# Side-chain replacements in a minibinder against a translation elongation factor-like protein

The target was a translation elongation factor-like protein from unclassified Candidatus Omnitrophota.

Target sequence: MKKKSAAKGKKRKSAAIGVVTHYFPNVKAAVVMLKKPLVVGEEVKFQGHTTNFSQKVTSMQINHRPLQRAKKGDEIGLEVNERVREHDLLLPAEERLASQSVNRPSVG

Starting binder sequence: SKEEALEELSRYLYREKRELEKLGASESERRELRAAIREVLEVVRRNLSADDIADMKRYFEVFGASSAEDFIRLLRRVIKKLQ

Structure prediction before any mutation:
Amino acid sequence: MKKKSAAKGKKRKSAAIGVVTHYFPNVKAAVVMLKKPLVVGEEVKFQGHTTNFSQKVTSMQINHRPLQRAKKGDEIGLEVNERVREHDLLLPAEERLASQSVNRPSVG
Amino acid sequence: SKEEALEELSRYLYREKRELEKLGASESERRELRAAIREVLEVVRRNLSADDIADMKRYFEVFGASSAEDFIRLLRRVIKKLQ
């Protein structure tokens, strides 16, 4: 139990595209520090203690300029569909979908 | 303080307006920028705390625009979200 939980946490962090560094609650936008490249149009997942949702990246901003591609080390702005918090992870959506499907029992 | 945060946001938004107007803006766009900035400042004064107003200045520093038309659209979107 503890070993599975720790392994799952490590897998999430190593898969992370980035980490939320700021959230603008009044306009639902976030700043994310990237650990891996990100492209407009990608499906991503925000995950943290109170955060668990997926969305498409519809735009990204750096220094007042929209861009289509961002790389490791960039700090970007993007709109978010739901509330996020500092330290929440930005993950590829496909990994989380597959993990959830495997664990759901077939009961009535 | 709230008044200081409002003054800082106001100074920033009007500076951006002047910079974008130097790149080209019609008289209609100049009037719309002034009106939209005034409305943003009113909406944030009425609805947000000093800390939230300072946070909105940071938002505009990240999510600014490269043309008068785009800045008008951004300002109008913010007004709609805060109302």

Every structure and binding effect described here was computed, not measured.

## E16R+D52E+S66E

Before these replacements, binder E16 and S66 only grazed target H64, and D52 grazed target N26. The variant was predicted to bind better and became the baseline. R16 packed against target H64, while E66 lay against target R65 and P66, forming a salt bridge with the arginine. These gains probably outweighed two lost hydrogen bonds to target H64, from binder Y12 and the E61 backbone.

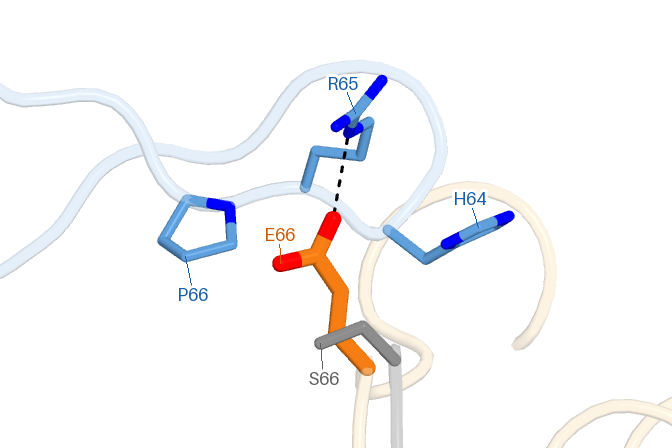
S66E is shown near target H64, R65 and P66, with the old side chain gray, the new one orange and target residues blue. Dashes in these pictures mark polar contacts in a single prediction; the text follows the consensus of the predictions, so the two can differ.

## K22A+Y59F+E61Q

Binder K22 had no lasting contact, Y59 rested on target F24, V27 and A29, and E61 still shared a backbone-to-backbone hydrogen bond with target H64. Replacing them was expected to reduce affinity, so the baseline stood. The contacts persisted and offered no explanation.

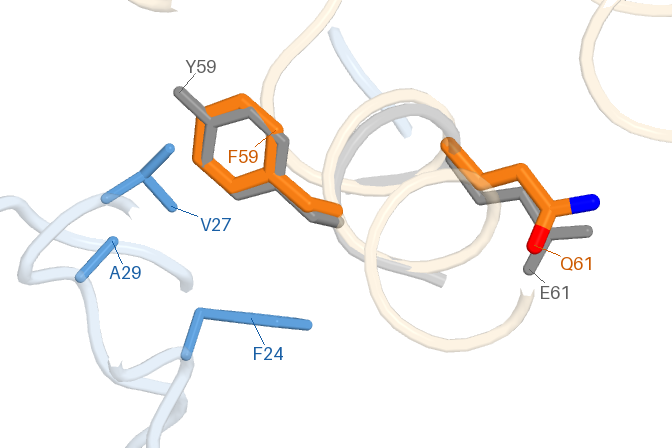
Y59F+E61Q is shown with target F24, V27 and A29.

## Y59F+E61Q+V62I

The same replacements at binder positions 59 and 61 accompanied a larger side chain at V62, whose backbone also bonded to that of target H64. The combination was computed to be unfavorable and was dropped. F59 and I62 kept their contacts, but binder Q61 only brushed target H64, and K81 lost its hydrogen bond to the target V27 backbone. Weaker polar anchoring may have contributed.

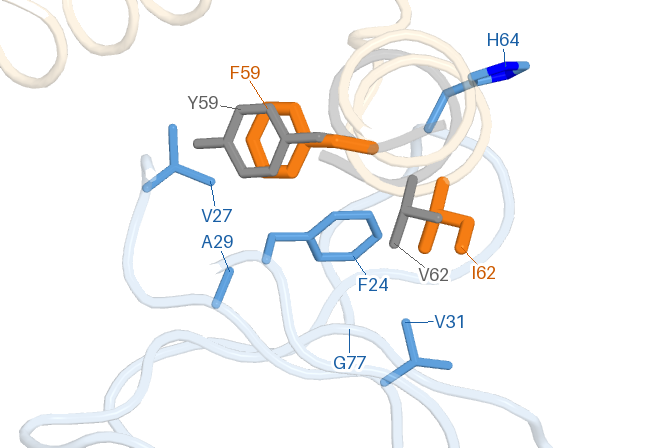
V62I+Y59F appears beside target F24, V27, A29 and H64.

## E61N+F63M+A65V

Binder F63, here replaced by methionine, sat among target F24, A29, Q61, G77 and L78. E61 bonded to the backbone of target H64, which A65 skimmed. By the model, this variant was far less likely to bind, and it was discarded. No reliable binding pose emerged, perhaps because a flexible chain could not substitute for the flat ring.

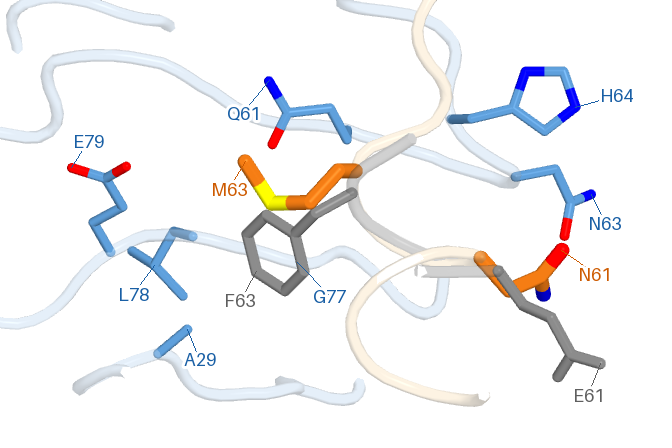
F63M+E61N is overlaid on the baseline pose near target A29, Q61, H64 and L78.

## E52N+V62L+F63E

Glutamate took the place of the well-packed binder F63, alongside replacements at E52, which grazed target N26, and V62, a backbone partner of target H64. The set was predicted to diminish binding greatly, leaving the baseline unchanged. The binder could not be placed with confidence. Burying a charge in a largely nonpolar site was a plausible cause.

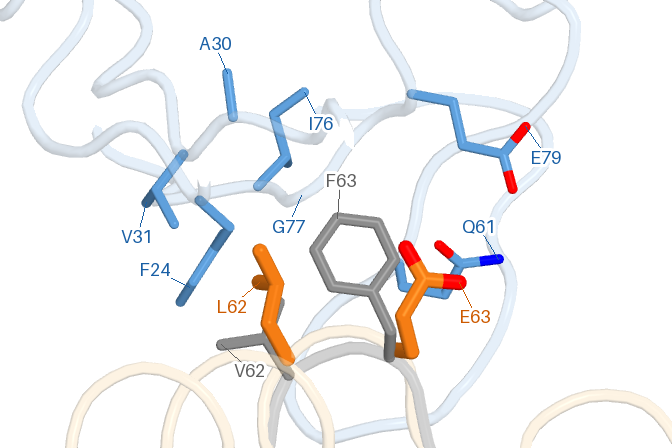
F63E+V62L is overlaid on the baseline pose near target F24, V31, Q61 and G77.

## R58S+Y59W+F63Y

Binder R58, shortened here to serine, hydrogen-bonded to target H22 and lay against that residue and target F24. Y59 and F63, both enlarged, shared the same F24 ring. Affinity was expected to fall sharply, and the variant was not kept. It had no dependable pose; larger aromatics may have crowded the site while serine withdrew packing.

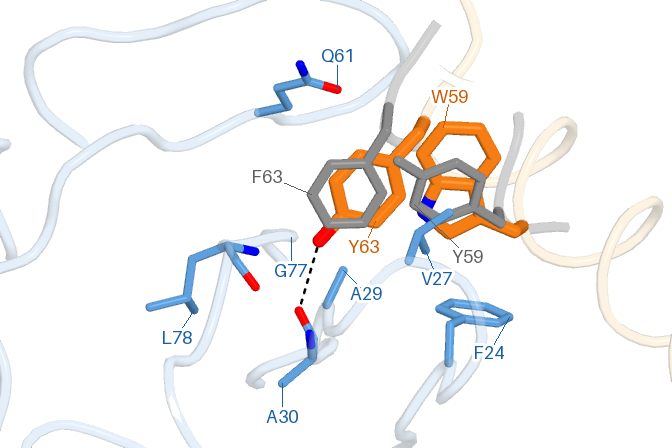
F63Y+Y59W is shown with target F24, V27, A29 and Q61.

## L48F+R58V+Y59F

Binder L48 lightly touched target N26, while R58 and Y59 together covered target H22, F24, V27 and A29. Their replacement was computed to be strongly unfavorable, and the baseline remained. F48 gained packing against target N26 and F59 held its contacts, but V58 reached only target F24. Losing target H22 probably mattered, and valine also tends to suit helices poorly.

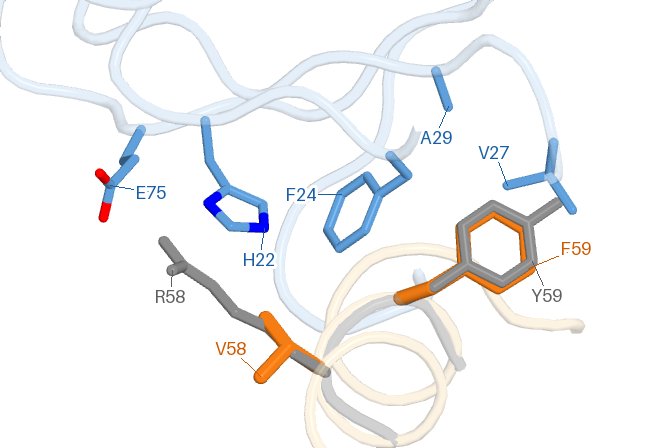
Y59F+R58V appears with target H22, F24, V27 and A29.

## R58Y+V62A+L82G

Tyrosine replaced binder R58 beside target H22 and F24. Smaller residues replaced V62, bonded to target H64, and L82, which leaned on target N26. The variant was predicted to bind much worse and was set aside. Y58 added contact with target V31, but A62 lost the backbone bond, G82 scarcely reached target N26, and binder M56 left target V27. The two truncations may have loosened the interface.

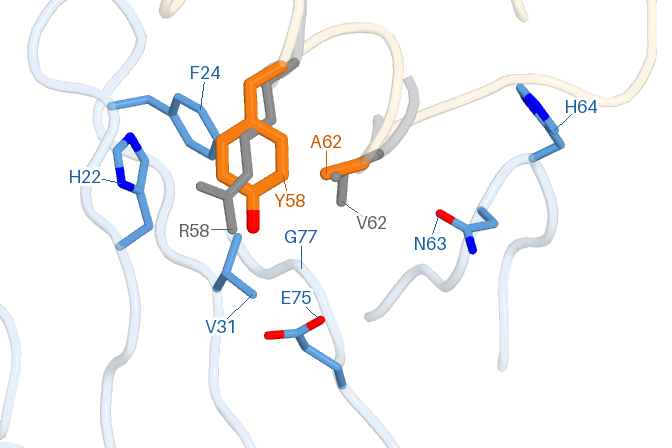
R58Y+V62A is shown with target H22, F24, V31 and H64.

## R58Y+E61Q+R77K

R58Y recurred beside target H22 and F24, now with conservative replacements at binder E61, bonded to the target H64 backbone, and R77, salt-bridged to target E79. Together they were predicted to boost binding, giving a new baseline. Y58 spread across target H22, F24 and V31, while binder Q61 and K77 preserved their predecessors' interactions.

Broader aromatic packing plausibly compensated for the hydrogen bonds lost from position 58 to target H22 and from K81 to target V27. No replacement was isolated, but the contrast suggested that the preceding variant had suffered from V62A, L82G or both.

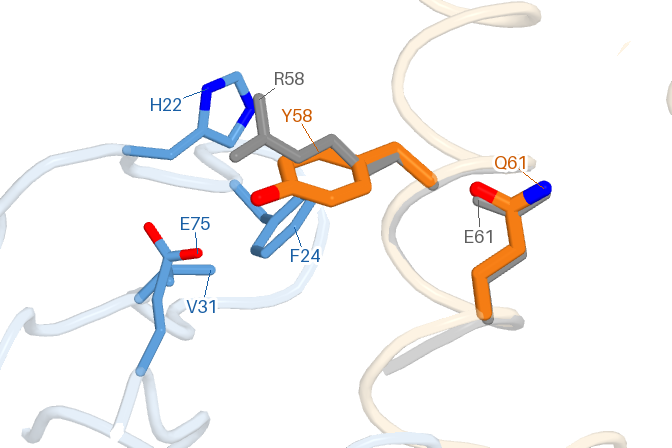
R58Y+E61Q appears beside target H22, F24 and V31.

## S28G+Y59F+V62I

Binder S28 had no stable target contact, Y59 covered target F24, V27 and A29, and V62 bonded to target H64. The replacements were expected to reduce affinity substantially and were not retained. I62 kept the backbone bond, but F59 lost target A29. The ring may have shifted, and glycine may have destabilized the second helix.

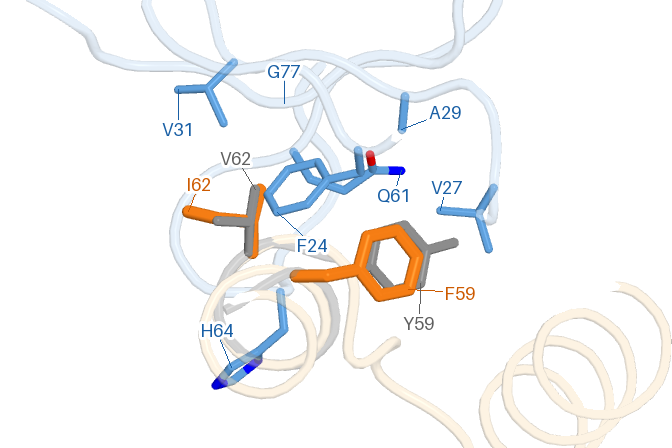
V62I+Y59F is shown with target F24, V27, A29 and H64.

## R16L+D55S+K81Y

Three charged binder residues were replaced: R16 against target H64, K81 against target V27, and D55, which hydrogen-bonded to target H22 and touched target F24. Predicted binding was much worse, so the baseline held. Y81 kept its packing and S55 its hydrogen bond, but S55 lost target F24 and L16 disengaged. The shorter side chains probably lacked the necessary reach.

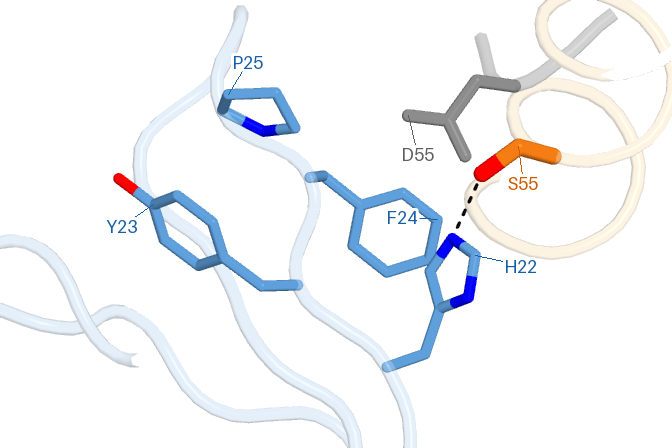
D55S appears with target H22, Y23, F24 and P25.

## V62A+V78N+K81H

Binder V62 bonded to target H64, while V78 grazed target V27 and K81 lay against it. The model made this variant far less likely to bind, and it was dropped. A62 kept its bond and H81 gained one to the target N26 backbone, but binder Y59 lost target A29 and binder Q61 lost its bond to target H64. Removing the valines may have disturbed the packing that positioned the third helix.

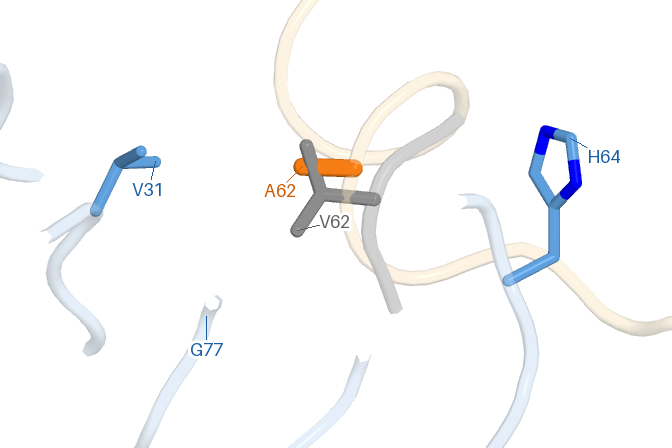
V62A is shown near target V31, H64 and G77.

## F63N+A65R+L82R

Polar residues replaced binder F63 in its pocket beside target F24, A65 at the edge of target H64, and L82 against target N26. The change was computed to be highly unfavorable and was not carried forward. No trustworthy pose resulted, again consistent with a need for phenylalanine at position 63.

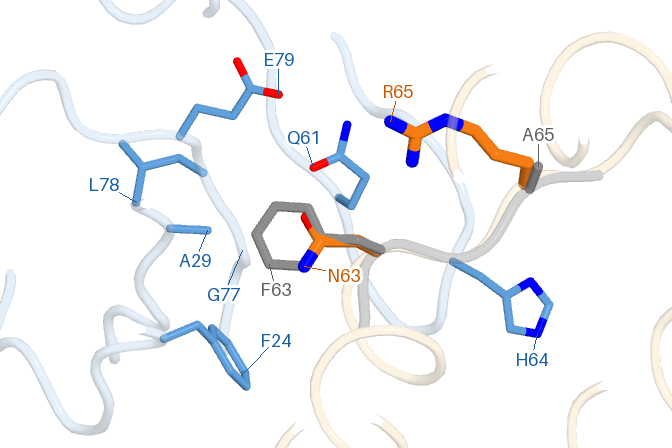
F63N+A65R is overlaid on the baseline pose near target F24, A29, Q61 and H64.

## E52H+Y58W+L82H

Tryptophan replaced binder Y58, which spanned target H22, F24 and V31. Histidines replaced E52 and L82, which touched target N26 lightly and closely, respectively. These replacements were predicted to diminish binding markedly, and the baseline stayed. W58 lost target V31, although H82 kept its packing and R16 gained a hydrogen bond to target H64. The bulkier ring may have fitted less well.

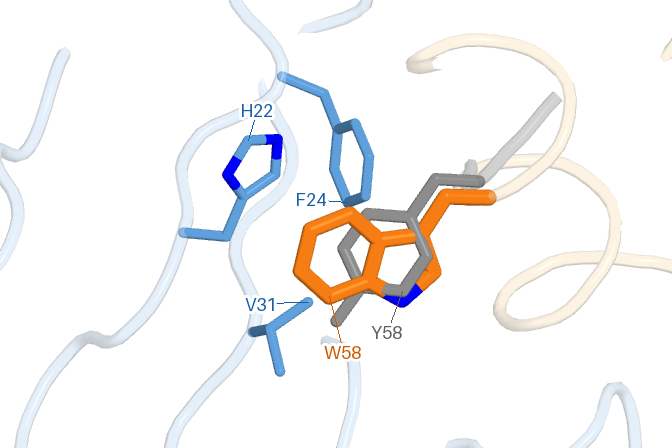
Y58W appears with target H22, F24 and V31.

## L48Q+F60I+L82F

Binder L48 and F60 made only glancing contacts with target N26 and H64, respectively, while L82 rested on that asparagine. A large reduction in affinity was expected, and the variant was discarded. I60 and F82 had no steady contacts, M56 and K81 left target V27, and Y59 left target A29. Although R16 gained a hydrogen bond to target H64, the scattered losses suggested a shifted binder.

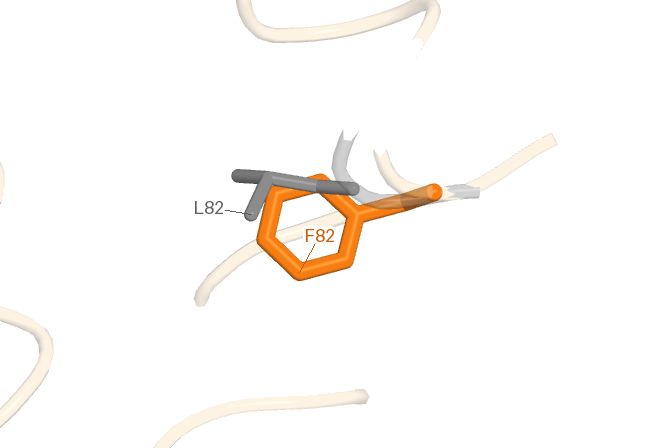
L82F is shown with the baseline binder overlaid on the variant's pose.

## R16H+L48A+E52A

Binder R16 lay against target H64, while L48 and E52 skimmed target N26. With all three replaced, the variant was predicted to bind far worse and was not adopted. H16 kept its packing, and the alanines lost only marginal contacts, which did not explain so large an effect.

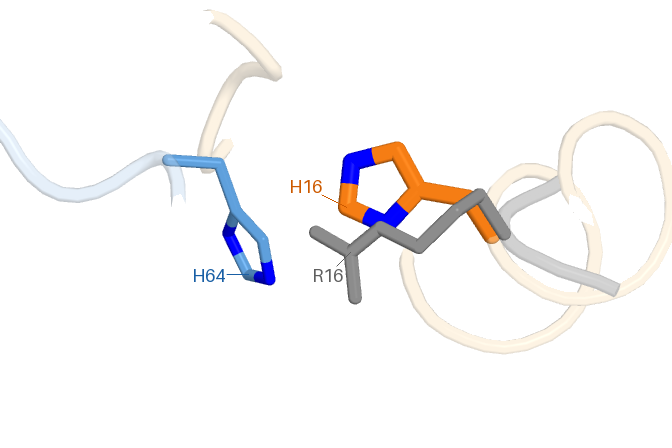
R16H is shown beside target H64.

## The final design and what the predictions favored

The best design carried E16R+D52E+S66E and R58Y+E61Q+R77K. It had a confidently modelled interface and was predicted to bind far better than the starting binder.

Final binder sequence: SKEEALEELSRYLYRRKRELEKLGASESERRELRAAIREVLEVVRRNLSADEIADMKYYFQVFGAESAEDFIRLLRKVIKKLQ

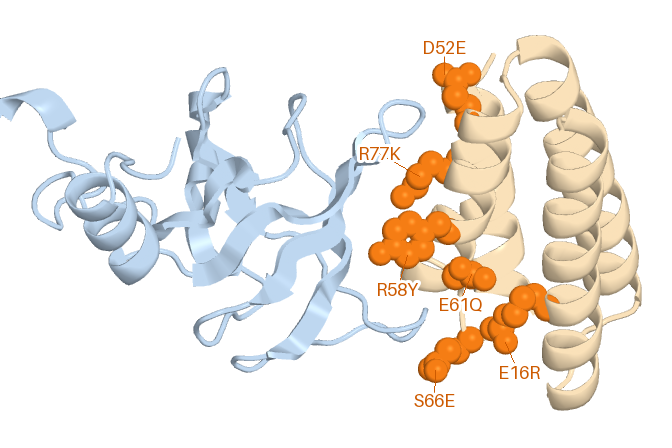
The final complex is shown with the target pale blue, the binder pale orange and side chains differing from the start as orange spheres.

The predictions favored an aromatic cluster on the binder's third helix, surrounding target F24: tyrosine at 58 reaching target H22 and V31, tyrosine at 59 covering target V27 and A29, and phenylalanine at 63 extending to target G77 and L78. Binder D55 supplied a hydrogen bond to target H22, and the backbones of binder Q61 and V62 engaged target H64.

Around this core, the predictions favored long side chains: R16 against target H64, M56 and K81 against target V27, and L82 against target N26. Complementary charges placed binder E66 beside target R65 and binder K77 beside target E79.

Because replacements always came in groups, individual preferences remained inferences. With that limit, the predictions argued against replacing binder F63, removing the Y59 hydroxyl, resizing V62, exchanging L82, shortening R16 or D55, or putting a small residue or tryptophan at position 58.